# Nanobody design against UPF0225 protein CGSHiGG_04185

The target is UPF0225 protein CGSHiGG_04185 from Haemophilus influenzae. The site spans helix, strand and loop surfaces, with aromatic and aliphatic side chains among polar and charged ones.

Target sequence: MSEISTALSEDCPCQSSHHYADCCGKFHLRQAFPETAEQLMRSRYTAYVLKNIPYIVVTTVPSQQTLLKPRLLQEWADNTTWLGLEILKTESLTKTQSAVEFKAIFQGEECEQAHQERSIFVKIEDRWYFVDPTVSLPTMKQPCVCGSGKKFKHCCGGFL

Starting nanobody (VHH, 121 residues): EVQLVESGGGVVQPGGSLRLSCAASGFTIRYYSMYWYRQAAGIERELIARIKYIGFTTYVDSVKGRFTISRDNSENTMYLQMNSLRAEDTGLYYCAARRGGLEETEENLYWGQGTLVTVSS

Here is the predicted structure of the unmutated complex.
């Protein structure tokens, strides 16, 4: 379950140096929507820290939302102790696609470990969404997950 | 086409070492959890090591401390370093893969063909 209310007066877990309420919290509370892929990425990281699984689901590209299993997402959040986040690089790929490369530190079985990922985000109707490569994807010839009507290969799939 | 190809099996004496490789084609292993299974003669294959796509590793007690699973995303290859081998480690070793977001069930696994490891004096 989400820990949003107890976190509002604390520093944001995404390590932006802002209070949670003024950083990721406003997105979790639907007071605002992320304006950049980086803001979305930070808010999703914080959602995993606070176990806000509904936020993870609704910020995933709409065509993939039914492919997500909230119980599995909850299990992942429960079994992972996140220790920090470092944004390594952000990149505007097209008008509607961006990449965010980041390093997330977590507690491994014997020592701290890092997960480095280059995540792809797409803007659909002025809202940013995460393209999830860990669930089923269209084939390269099929329409893209973003609903643009382009082949996956020539749209989001080309960046994955 | 998704394929997994194991290599590195062979005959080794007790106390010896082997390094198994699992080369993947048709997908990038970056978004996958990867597994090593072992099948001794006459019994069902058993999971012995797992590496999740975010890097968590787990081992069954019988191999913990002796075997190390690892991956090289740039070579699209997973490895199993096997040290201090024992006769009971003899069997067919299979690699397997599953997208990281899918349920951990056997129907979600892609399988290799297996590589034989024989530990005998």
């Amino acid at each position: 379950m989400s820990e949003i209310s107890t976190a509002l007066s604390e520093d944001c877990p995404c390590q932006s140096s802002h209070h949670y309420a003024d950083c990721c919290g406003k997105f979790h509370l639907r007071q605002a929507f992320p304006e950049t892929a980086e803001q979305l990425m930070r808010s999703r990281y914080t959602a995993y820290v606070l176990k806000n699984i509904p936020y993870i689901v609704v910020t995933t590209v709409p065509s993939q939302q039914t492919l997500l299993k909230p119980r599995l997402l909850q299990e992942w959040a429960d079994n992972t102790t996140w220790l920090g986040l470092e944004i390594l690089k952000t990149e505007s790929l097209t008008k509607t696609q961006s990449a965010v490369e980041f390093k997330a530190i977590f507690q491994g079985e014997e020592c701290e470990q890092a997960h480095q990922e280059r995540s792809i985000f797409v803007k659909i109707e002025d809202r940013w969404y995460f393209v999830d490569p860990t669930v089923s994807l269209p084939t390269m010839k099929q329409p893209c997950v973003c609903g643009s009507g382009k082949k996956f290969k020539h749209c989001c799939g080309g960046f994955l | 086409e998704v394929q997994l190809v194991e290599s590195g099996g062979g005959v080794v004496q007790p106390g010896g070492s082997l390094r198994l490789s699992c080369a993947a084609s048709g997908f990038t292993i970056r978004y996958y959890s990867m597994y090593w299974y072992r099948q001794a003669a006459g019994i069902e294959r058993e999971l012995i090591a797992r590496i999740k796509y975010i890097g968590f590793t787990t081992y069954v007690d019988s191999v913990k401390g002796r075997f190390t699973i690892s991956r090289d995303n740039s070579e699209n290859t997973m490895y199993l370093q096997m040290n201090s081998l024992r006769a009971e480690d003899t069997g067919l070793y299979y690699c397997a893969a599953r997208r990281g977001g899918l349920e951990e069930t056997e129907e979600n696994l892609y399988w290799g063909q297996g590589t034989l490891v024989t530990v005998s004096s």

All structures and binding effects here are computed predictions, not experimental results. Numbering is sequential along each chain and follows no antibody scheme. Target residues are labelled as such, and all others belong to the nanobody.

At the start, Tyr31 in CDR1 rests on target Pro133. In CDR2, Tyr53, Ile54 and Phe56 cover a patch that includes target Trp76, Phe106 and His115, while CDR3 reaches target Leu72 and the loop around target Thr134. Each design makes swaps in the parent sequence, the best one so far, and they carry forward only where stated.

## CDR2 and the target's strands

Design 1 makes the swap Phe56Leu, replacing a ring that lies against target Thr80, Phe106 and Gly108. Computed binding to the target is essentially unaltered. Leucine keeps only target Phe106, which Ile54 now also reaches, perhaps making up for the smaller side chain.

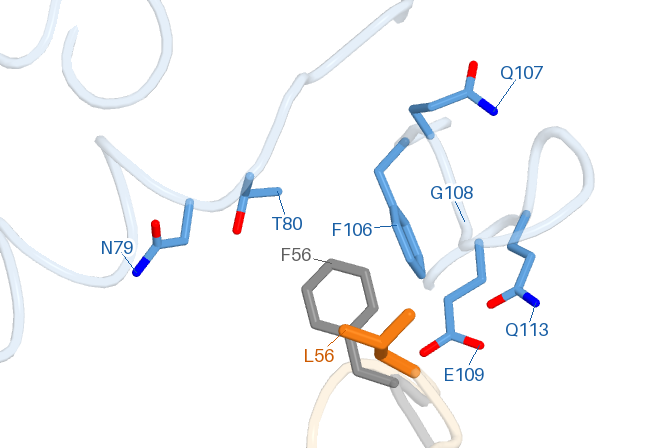
Phe56Leu near target Thr80, Phe106 and Gly108, with the old side chain gray, the new one orange and target residues blue. Dashes in these pictures mark polar contacts in a single prediction; the text goes by what most predictions agree on, which may be fewer bonds.

Design 2 combines Phe56Lys, at the same ring, with Thr57Ala and Leu102Glu. Thr57 grazes target Glu109, and Leu102 in CDR3 grazes target Leu72 and Thr134. Predicted affinity turns out higher, and this becomes the parent sequence. Lys56 lies against target Gln113 and hydrogen-bonds to it through its own backbone, while Ile54 gains target Phe106. A long polar side chain may suit this strand, though no swap is isolated.

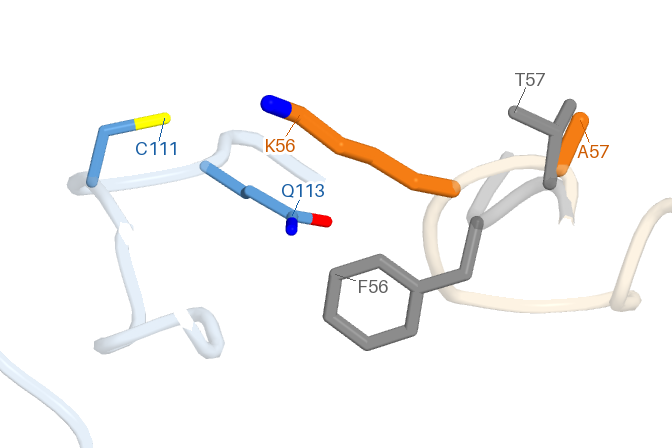
Phe56Lys and Thr57Ala near target Cys111 and Gln113, with the old binder laid onto the new pose.

## CDR3 and the loop around target Thr134

Design 3 carries Lys52Val, Arg98Leu and Gly101Leu. Lys52 and Arg98 have no lasting target contact, while Gly101 shares a backbone hydrogen bond with target Thr134. If tested, it is expected to come out far behind the parent sequence. No reliable bound arrangement emerges, so contacts cannot identify the cause.

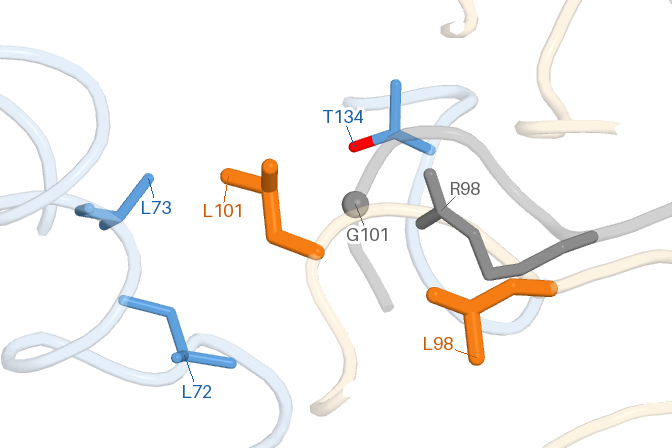
Gly101Leu and Arg98Leu with target Leu72, Leu73 and Thr134.

Design 4 makes Gly100His, where glycine only brushes target Thr134. The computed result is weaker binding. Histidine settles against target Trp76 and Thr134, and its neighbours rearrange: Ile54 loses target Trp76, while Tyr53 gains that ring but gives up target Thr134 and a hydrogen bond to target Glu117. In this setting, the added bulk may disturb more than it contributes.

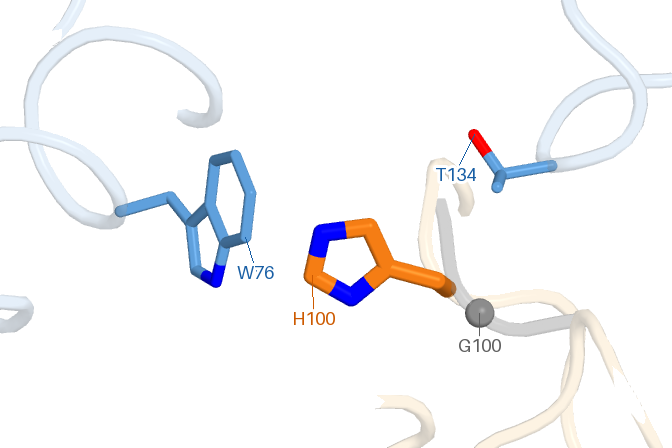
Gly100His with target Trp76 and Thr134.

Design 5 joins Ile54Thr, Lys56Val and Arg99Gln. Ile54 touches target Trp76, Phe106 and His115, Lys56 meets target Gln113, and Arg99 runs along target Thr134, Val135 and Ser136. Modelled affinity turns out far lower, with no dependable placement on the target. A smaller, polar residue among the aromatic rings is one possible cause, but all three swaps alter contact residues.

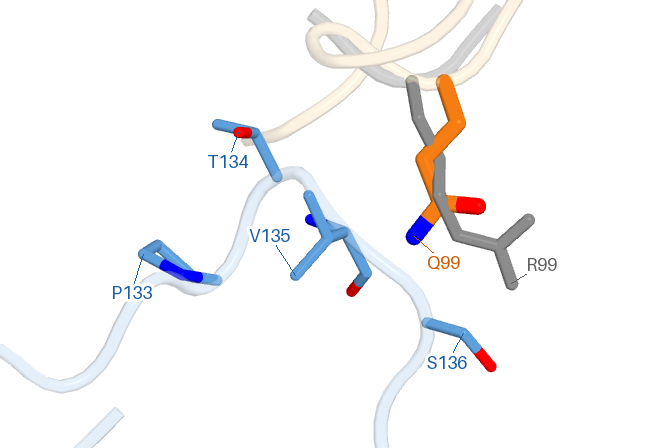
Arg99Gln with target Pro133, Thr134, Val135 and Ser136.

## The surface around target Trp76

Design 6 brings together Ser33His, Lys52Val and Gly100His. Ser33 and Lys52 make no steady contact, and Gly100 skims target Thr134. In a test, it is predicted to finish ahead, and it becomes the parent sequence. All three new side chains press on target Trp76, and His100 also meets target Thr134. Unlike with Gly100His alone, Ile54 keeps its place on the tryptophan. The swaps at 33 and 52, singly or together, may let the loops close around this large ring.

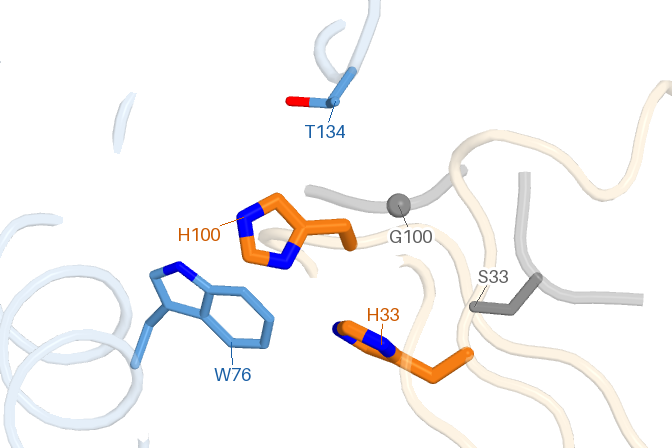
Gly100His and Ser33His with target Trp76 and Thr134.

Design 7 introduces Ile54Phe, Lys56Phe and Glu103Asp. Ile54 sits among target Trp76, Trp82, Phe106 and His115. Lys56 touches target Phe106 and hydrogen-bonds to the backbone of target Asn79, while Glu103 forms a salt bridge with target Arg71. Computed binding is far weaker, and the nanobody's position is uncertain. Phenylalanine may overfill the space at 54, or the shorter aspartate may fail to reach the arginine.

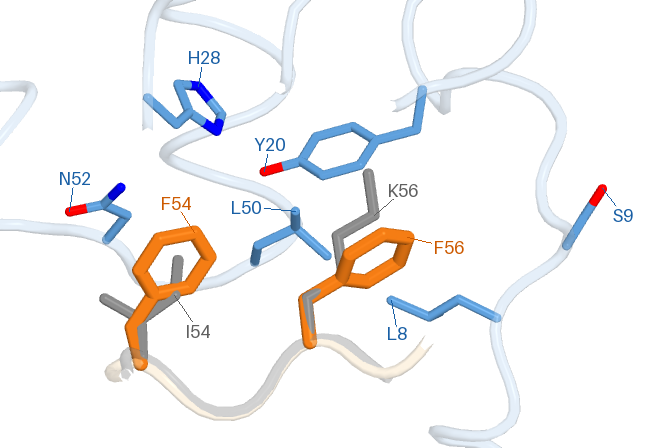
Ile54Phe and Lys56Phe near target Tyr20, His28 and Leu50, with the old binder laid onto the new pose.

Design 8 makes His33Val, replacing a CDR1 ring that leans on target Trp76. Predicted affinity turns out about unchanged. Valine has no steady contact, but Arg99 and Gly101 gain hydrogen bonds to the backbone of target Pro133 and Thr134, and Tyr53 meets target His115. Either the histidine contact is worth little or these gains offset its loss.

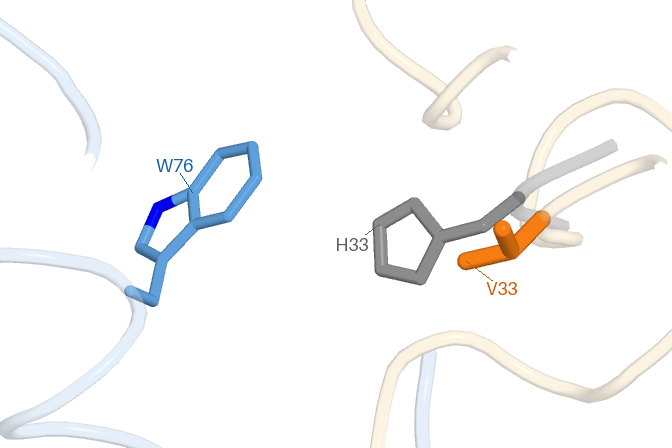
His33Val with target Trp76.

Design 9 combines Val52Ser, Lys56Leu and Arg98Leu. Val52 touches target Trp76, Lys56 engages target Asn79 and Phe106, and Arg98 has no regular partner. If tested, it is expected to trail the parent sequence. Ser52 still meets target Trp76, though His33 loses it, and Leu56 lies on target Phe106 and Gly108 without the hydrogen bond. Losing lysine's amino group or some nonpolar cover on the tryptophan could be responsible.

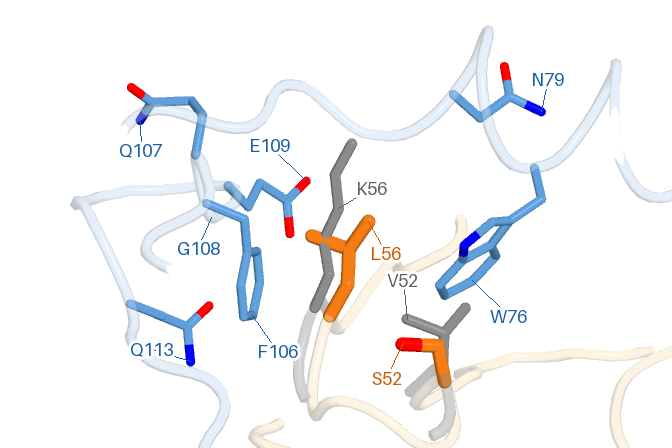
Lys56Leu and Val52Ser with target Trp76, Asn79, Phe106 and Gly108.

## The helix at target Leu72

Design 10 makes Glu102Val, where glutamate grazes target Lys69 and Leu72. Computed binding is slightly tighter, and the swap enters the parent sequence. Valine only brushes target Leu72, so the contacts do not explain the small gain.

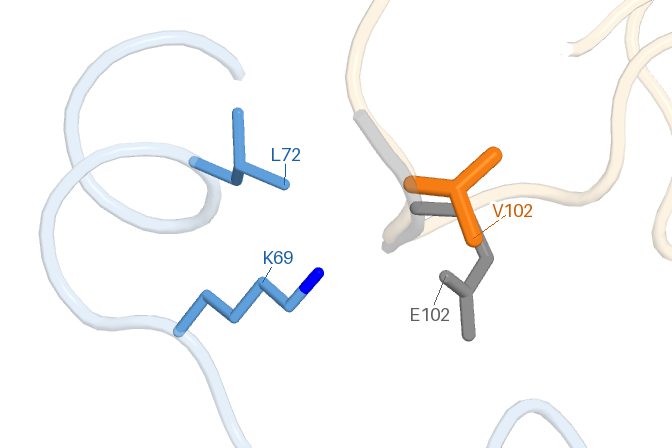
Glu102Val with target Lys69 and Leu72.

Design 11 carries Lys56Phe, Ala57Thr and Gly101Leu. Lys56 holds target Asn79 and Phe106, Ala57 skims target Glu109, and Gly101 now skims target Lys69 and Leu72. Modelled affinity turns out lower. Phe56 spreads over target Phe106, Gly108 and Glu109, and Leu101 reaches target Leu72 and Leu73. The added packing may not repay the loss of a positive, hydrogen-bonding side chain near an acidic loop.

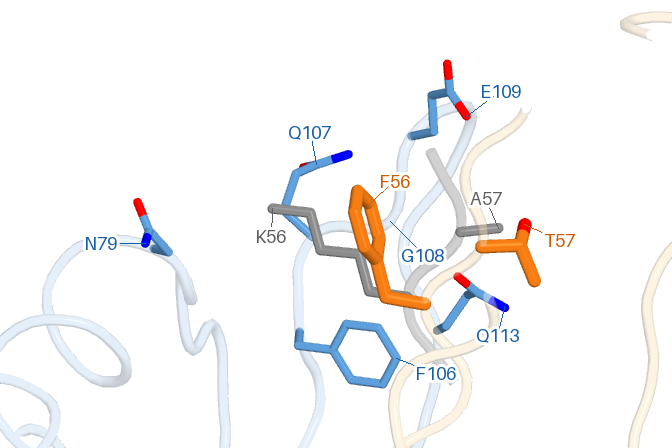
Lys56Phe and Ala57Thr with target Asn79, Phe106, Gly108 and Glu109.

## CDR1 and its neighbours

Design 12 introduces Tyr31Thr, His33Gln and Ile54Asn. Tyr31 covers target Pro133 and Thr134, His33 meets target Trp76, and Ile54 occupies the aromatic patch. In a test, it is predicted to fall far behind the parent sequence. No trustworthy complex is modelled, plausibly because these polar replacements remove much of the packing surface.

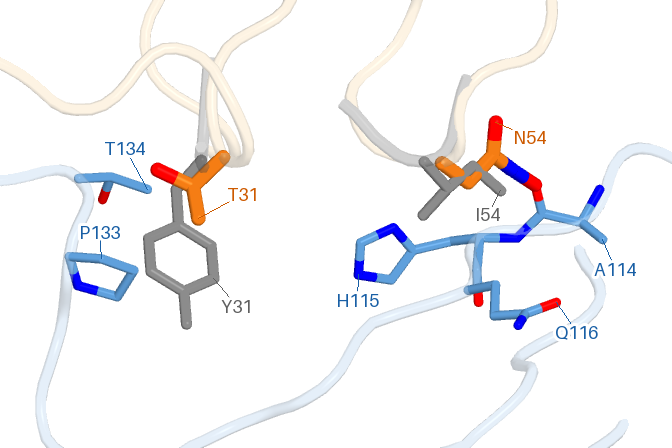
Ile54Asn and Tyr31Thr near target His115, Pro133 and Thr134, with the old binder laid onto the new pose.

Design 13 pairs Tyr32Phe in CDR1 with Leu109Lys in CDR3, at positions without steady target contact. The computed result is tighter binding, and both swaps join the parent sequence. Neither new residue engages the target, so contacts offer no explanation, although an indirect effect on loop shape is possible.

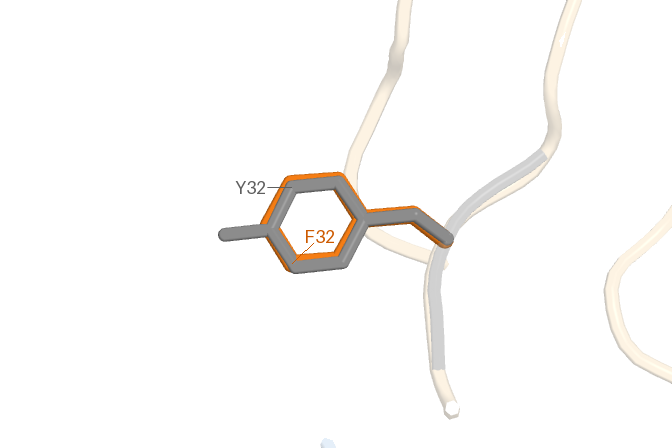
Tyr32Phe, with no target residue near enough to draw.

Design 14 combines His33Trp, Gly55Ile and Arg99Met. His33 touches target Trp76, Gly55 brushes target Phe106 and Gln113, and Arg99 lies on target Thr134 and hydrogen-bonds to its backbone. Predicted affinity turns out far lower, and no convincing complex results. Crowding at 33 or 55, or the loss of arginine's hydrogen-bonding group, could contribute.

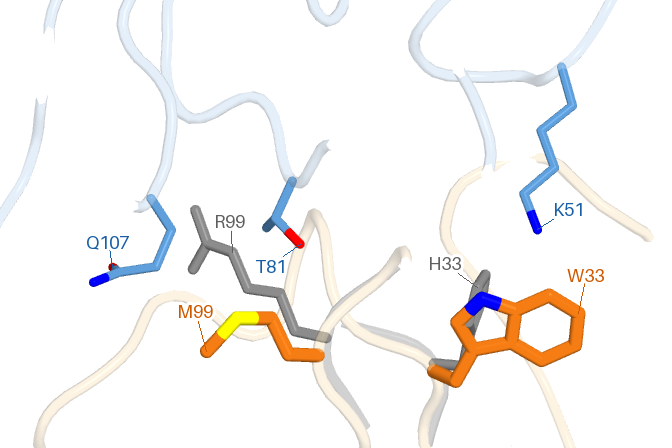
Arg99Met and His33Trp near target Lys51, Thr81 and Gln107, with the old binder laid onto the new pose.

## The CDR2 and CDR3 flanks

Design 15 carries Val52Met, Tyr59Arg and Glu103Val. Val52 meets target Trp76, Tyr59 grazes target Glu109, and Glu103 pairs with target Arg71 while resting on target Leu72. If tested, it is expected to come out far behind the parent sequence. Arg59 forms salt bridges with target Glu109 and Glu110, and Met52 and Val103 keep the earlier packing partners. However, the bridge to target Arg71 and the Arg99 hydrogen bond disappear. That bridge may matter more than the new ones, though the swaps are not separated.

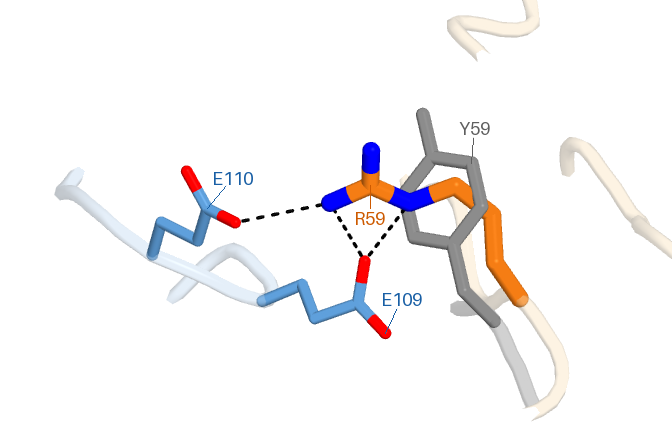
Tyr59Arg with target Glu109 and Glu110.

Design 16 pairs Val52Thr with Gly101Leu. Valine touches target Trp76, and glycine skims target Lys69 and Leu72. Computed binding is about the same. Threonine, shaped much like valine, stays on the tryptophan, and Leu101 meets target Leu72 and Leu73. Any gain may be cancelled by losing the Arg99 hydrogen bond and a salt bridge from framework Lys64 to target Glu109.

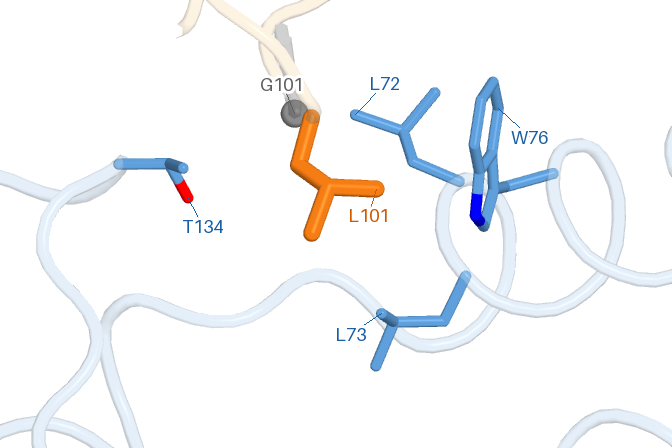
Gly101Leu with target Leu72, Leu73, Trp76 and Thr134.

Design 17 makes Gly101Leu and Val102Glu, both at residues lightly touching target Leu72. Modelled affinity turns out roughly unchanged. Leu101 again reaches target Leu72 and Leu73, while Glu102 stays peripheral. Lys56 and Arg99 lose their hydrogen bonds to the target backbone, suggesting another even trade.

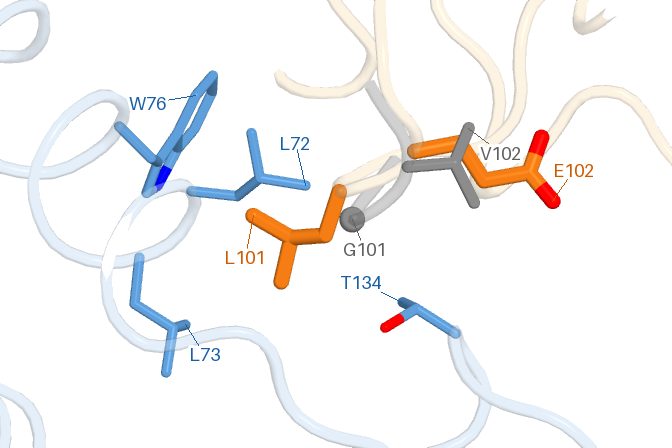
Gly101Leu and Val102Glu with target Leu72, Leu73, Trp76 and Thr134.

Design 18 combines Lys56Leu and Gly101Leu, replacing the lysine on target Asn79 and Phe106 and the glycine beside target Leu72. In a test, it is predicted to finish behind the parent sequence. Leu56 rests on target Phe106 and Gly108 and Leu101 on the helix, while His33, Arg99 and Glu103 each lose an interaction. Since the previous two designs tolerate Leu101, Lys56Leu is the likelier cause. Lysine's charge may matter, because design 17 loses its hydrogen bond at no net cost.

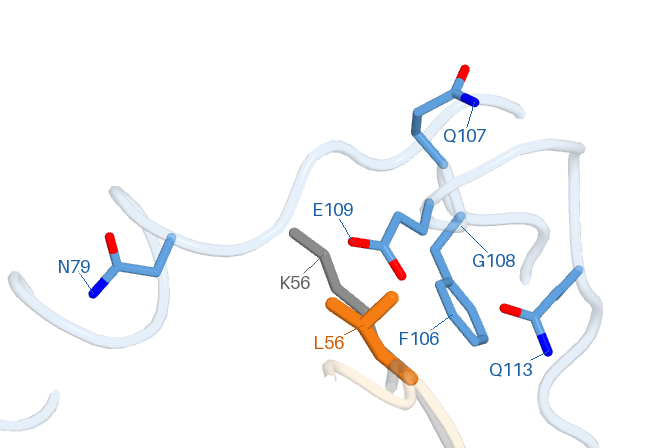
Lys56Leu with target Asn79, Phe106, Gly108 and Glu109.

Design 19 introduces Tyr31Glu, Ile54Tyr and Val102Trp. Tyr31 lies on target Pro133 and Thr134, Ile54 sits in the aromatic patch, and Val102 brushes target Leu72. Computed binding is far weaker, with no reliable fit to the target. Charge at 31 or bulk at 54 or 102 may be to blame.

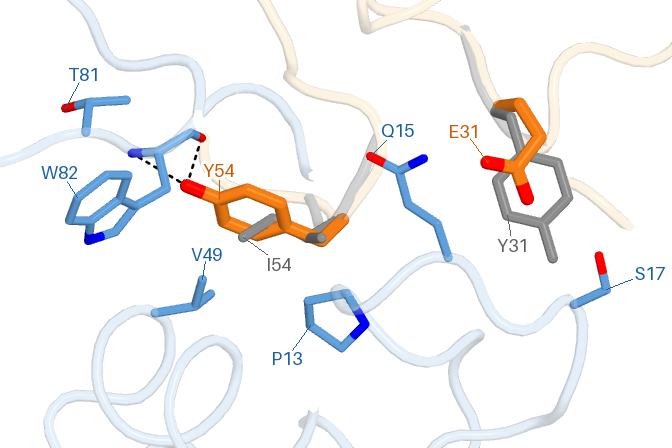
Ile54Tyr and Tyr31Glu near target Pro13, Val49 and Trp82, with the old binder laid onto the new pose.

## The whole interface

Design 13 is the best overall and is predicted to bind far better than the start, with moderate confidence in its modelled interface. Its net swaps are Tyr32Phe, Ser33His, Lys52Val, Phe56Lys, Thr57Ala, Gly100His, Leu102Val and Leu109Lys.

Final sequence: EVQLVESGGGVVQPGGSLRLSCAASGFTIRYFHMYWYRQAAGIERELIARIVYIGKATYVDSVKGRFTISRDNSENTMYLQMNSLRAEDTGLYYCAARRHGVEETEENKYWGQGTLVTVSS

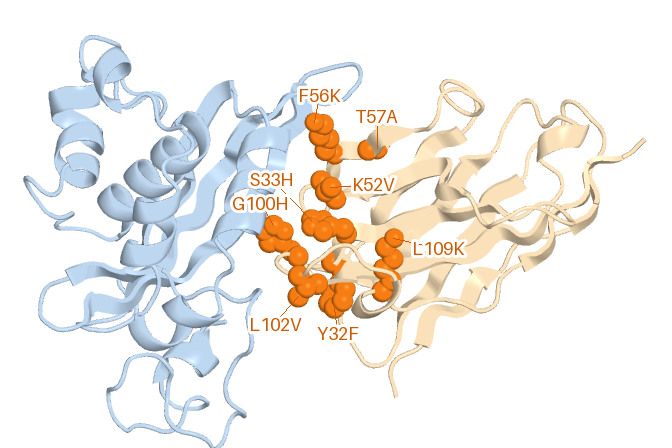
The final complex, with the target pale blue, the nanobody pale orange and side chains that differ from the start as orange spheres.

The predictions favor surrounding target Trp76 with rings and compact branched side chains: His33, Val52, Tyr53, Ile54 and His100. Valine is tolerated at 33 and threonine appears acceptable at 52, while His100 is favored only alongside the swaps at those positions. Ile54 also reaches target Trp82, Phe106 and His115. Around this core, the favored arrangement puts Tyr31 on target Pro133, Arg99 on target Thr134, Lys56 by target Asn79, Lys64 opposite target Glu109 and Glu103 opposite target Arg71.

The predictions argue against hydrophobic replacements for Lys56, polar or aromatic replacements for Ile54, and giving up Tyr31, Arg99 or Glu103, though all of this evidence comes from combined swaps. Extra packing from leucine at 101 brings no predicted benefit, so a new contact should be weighed against those it displaces.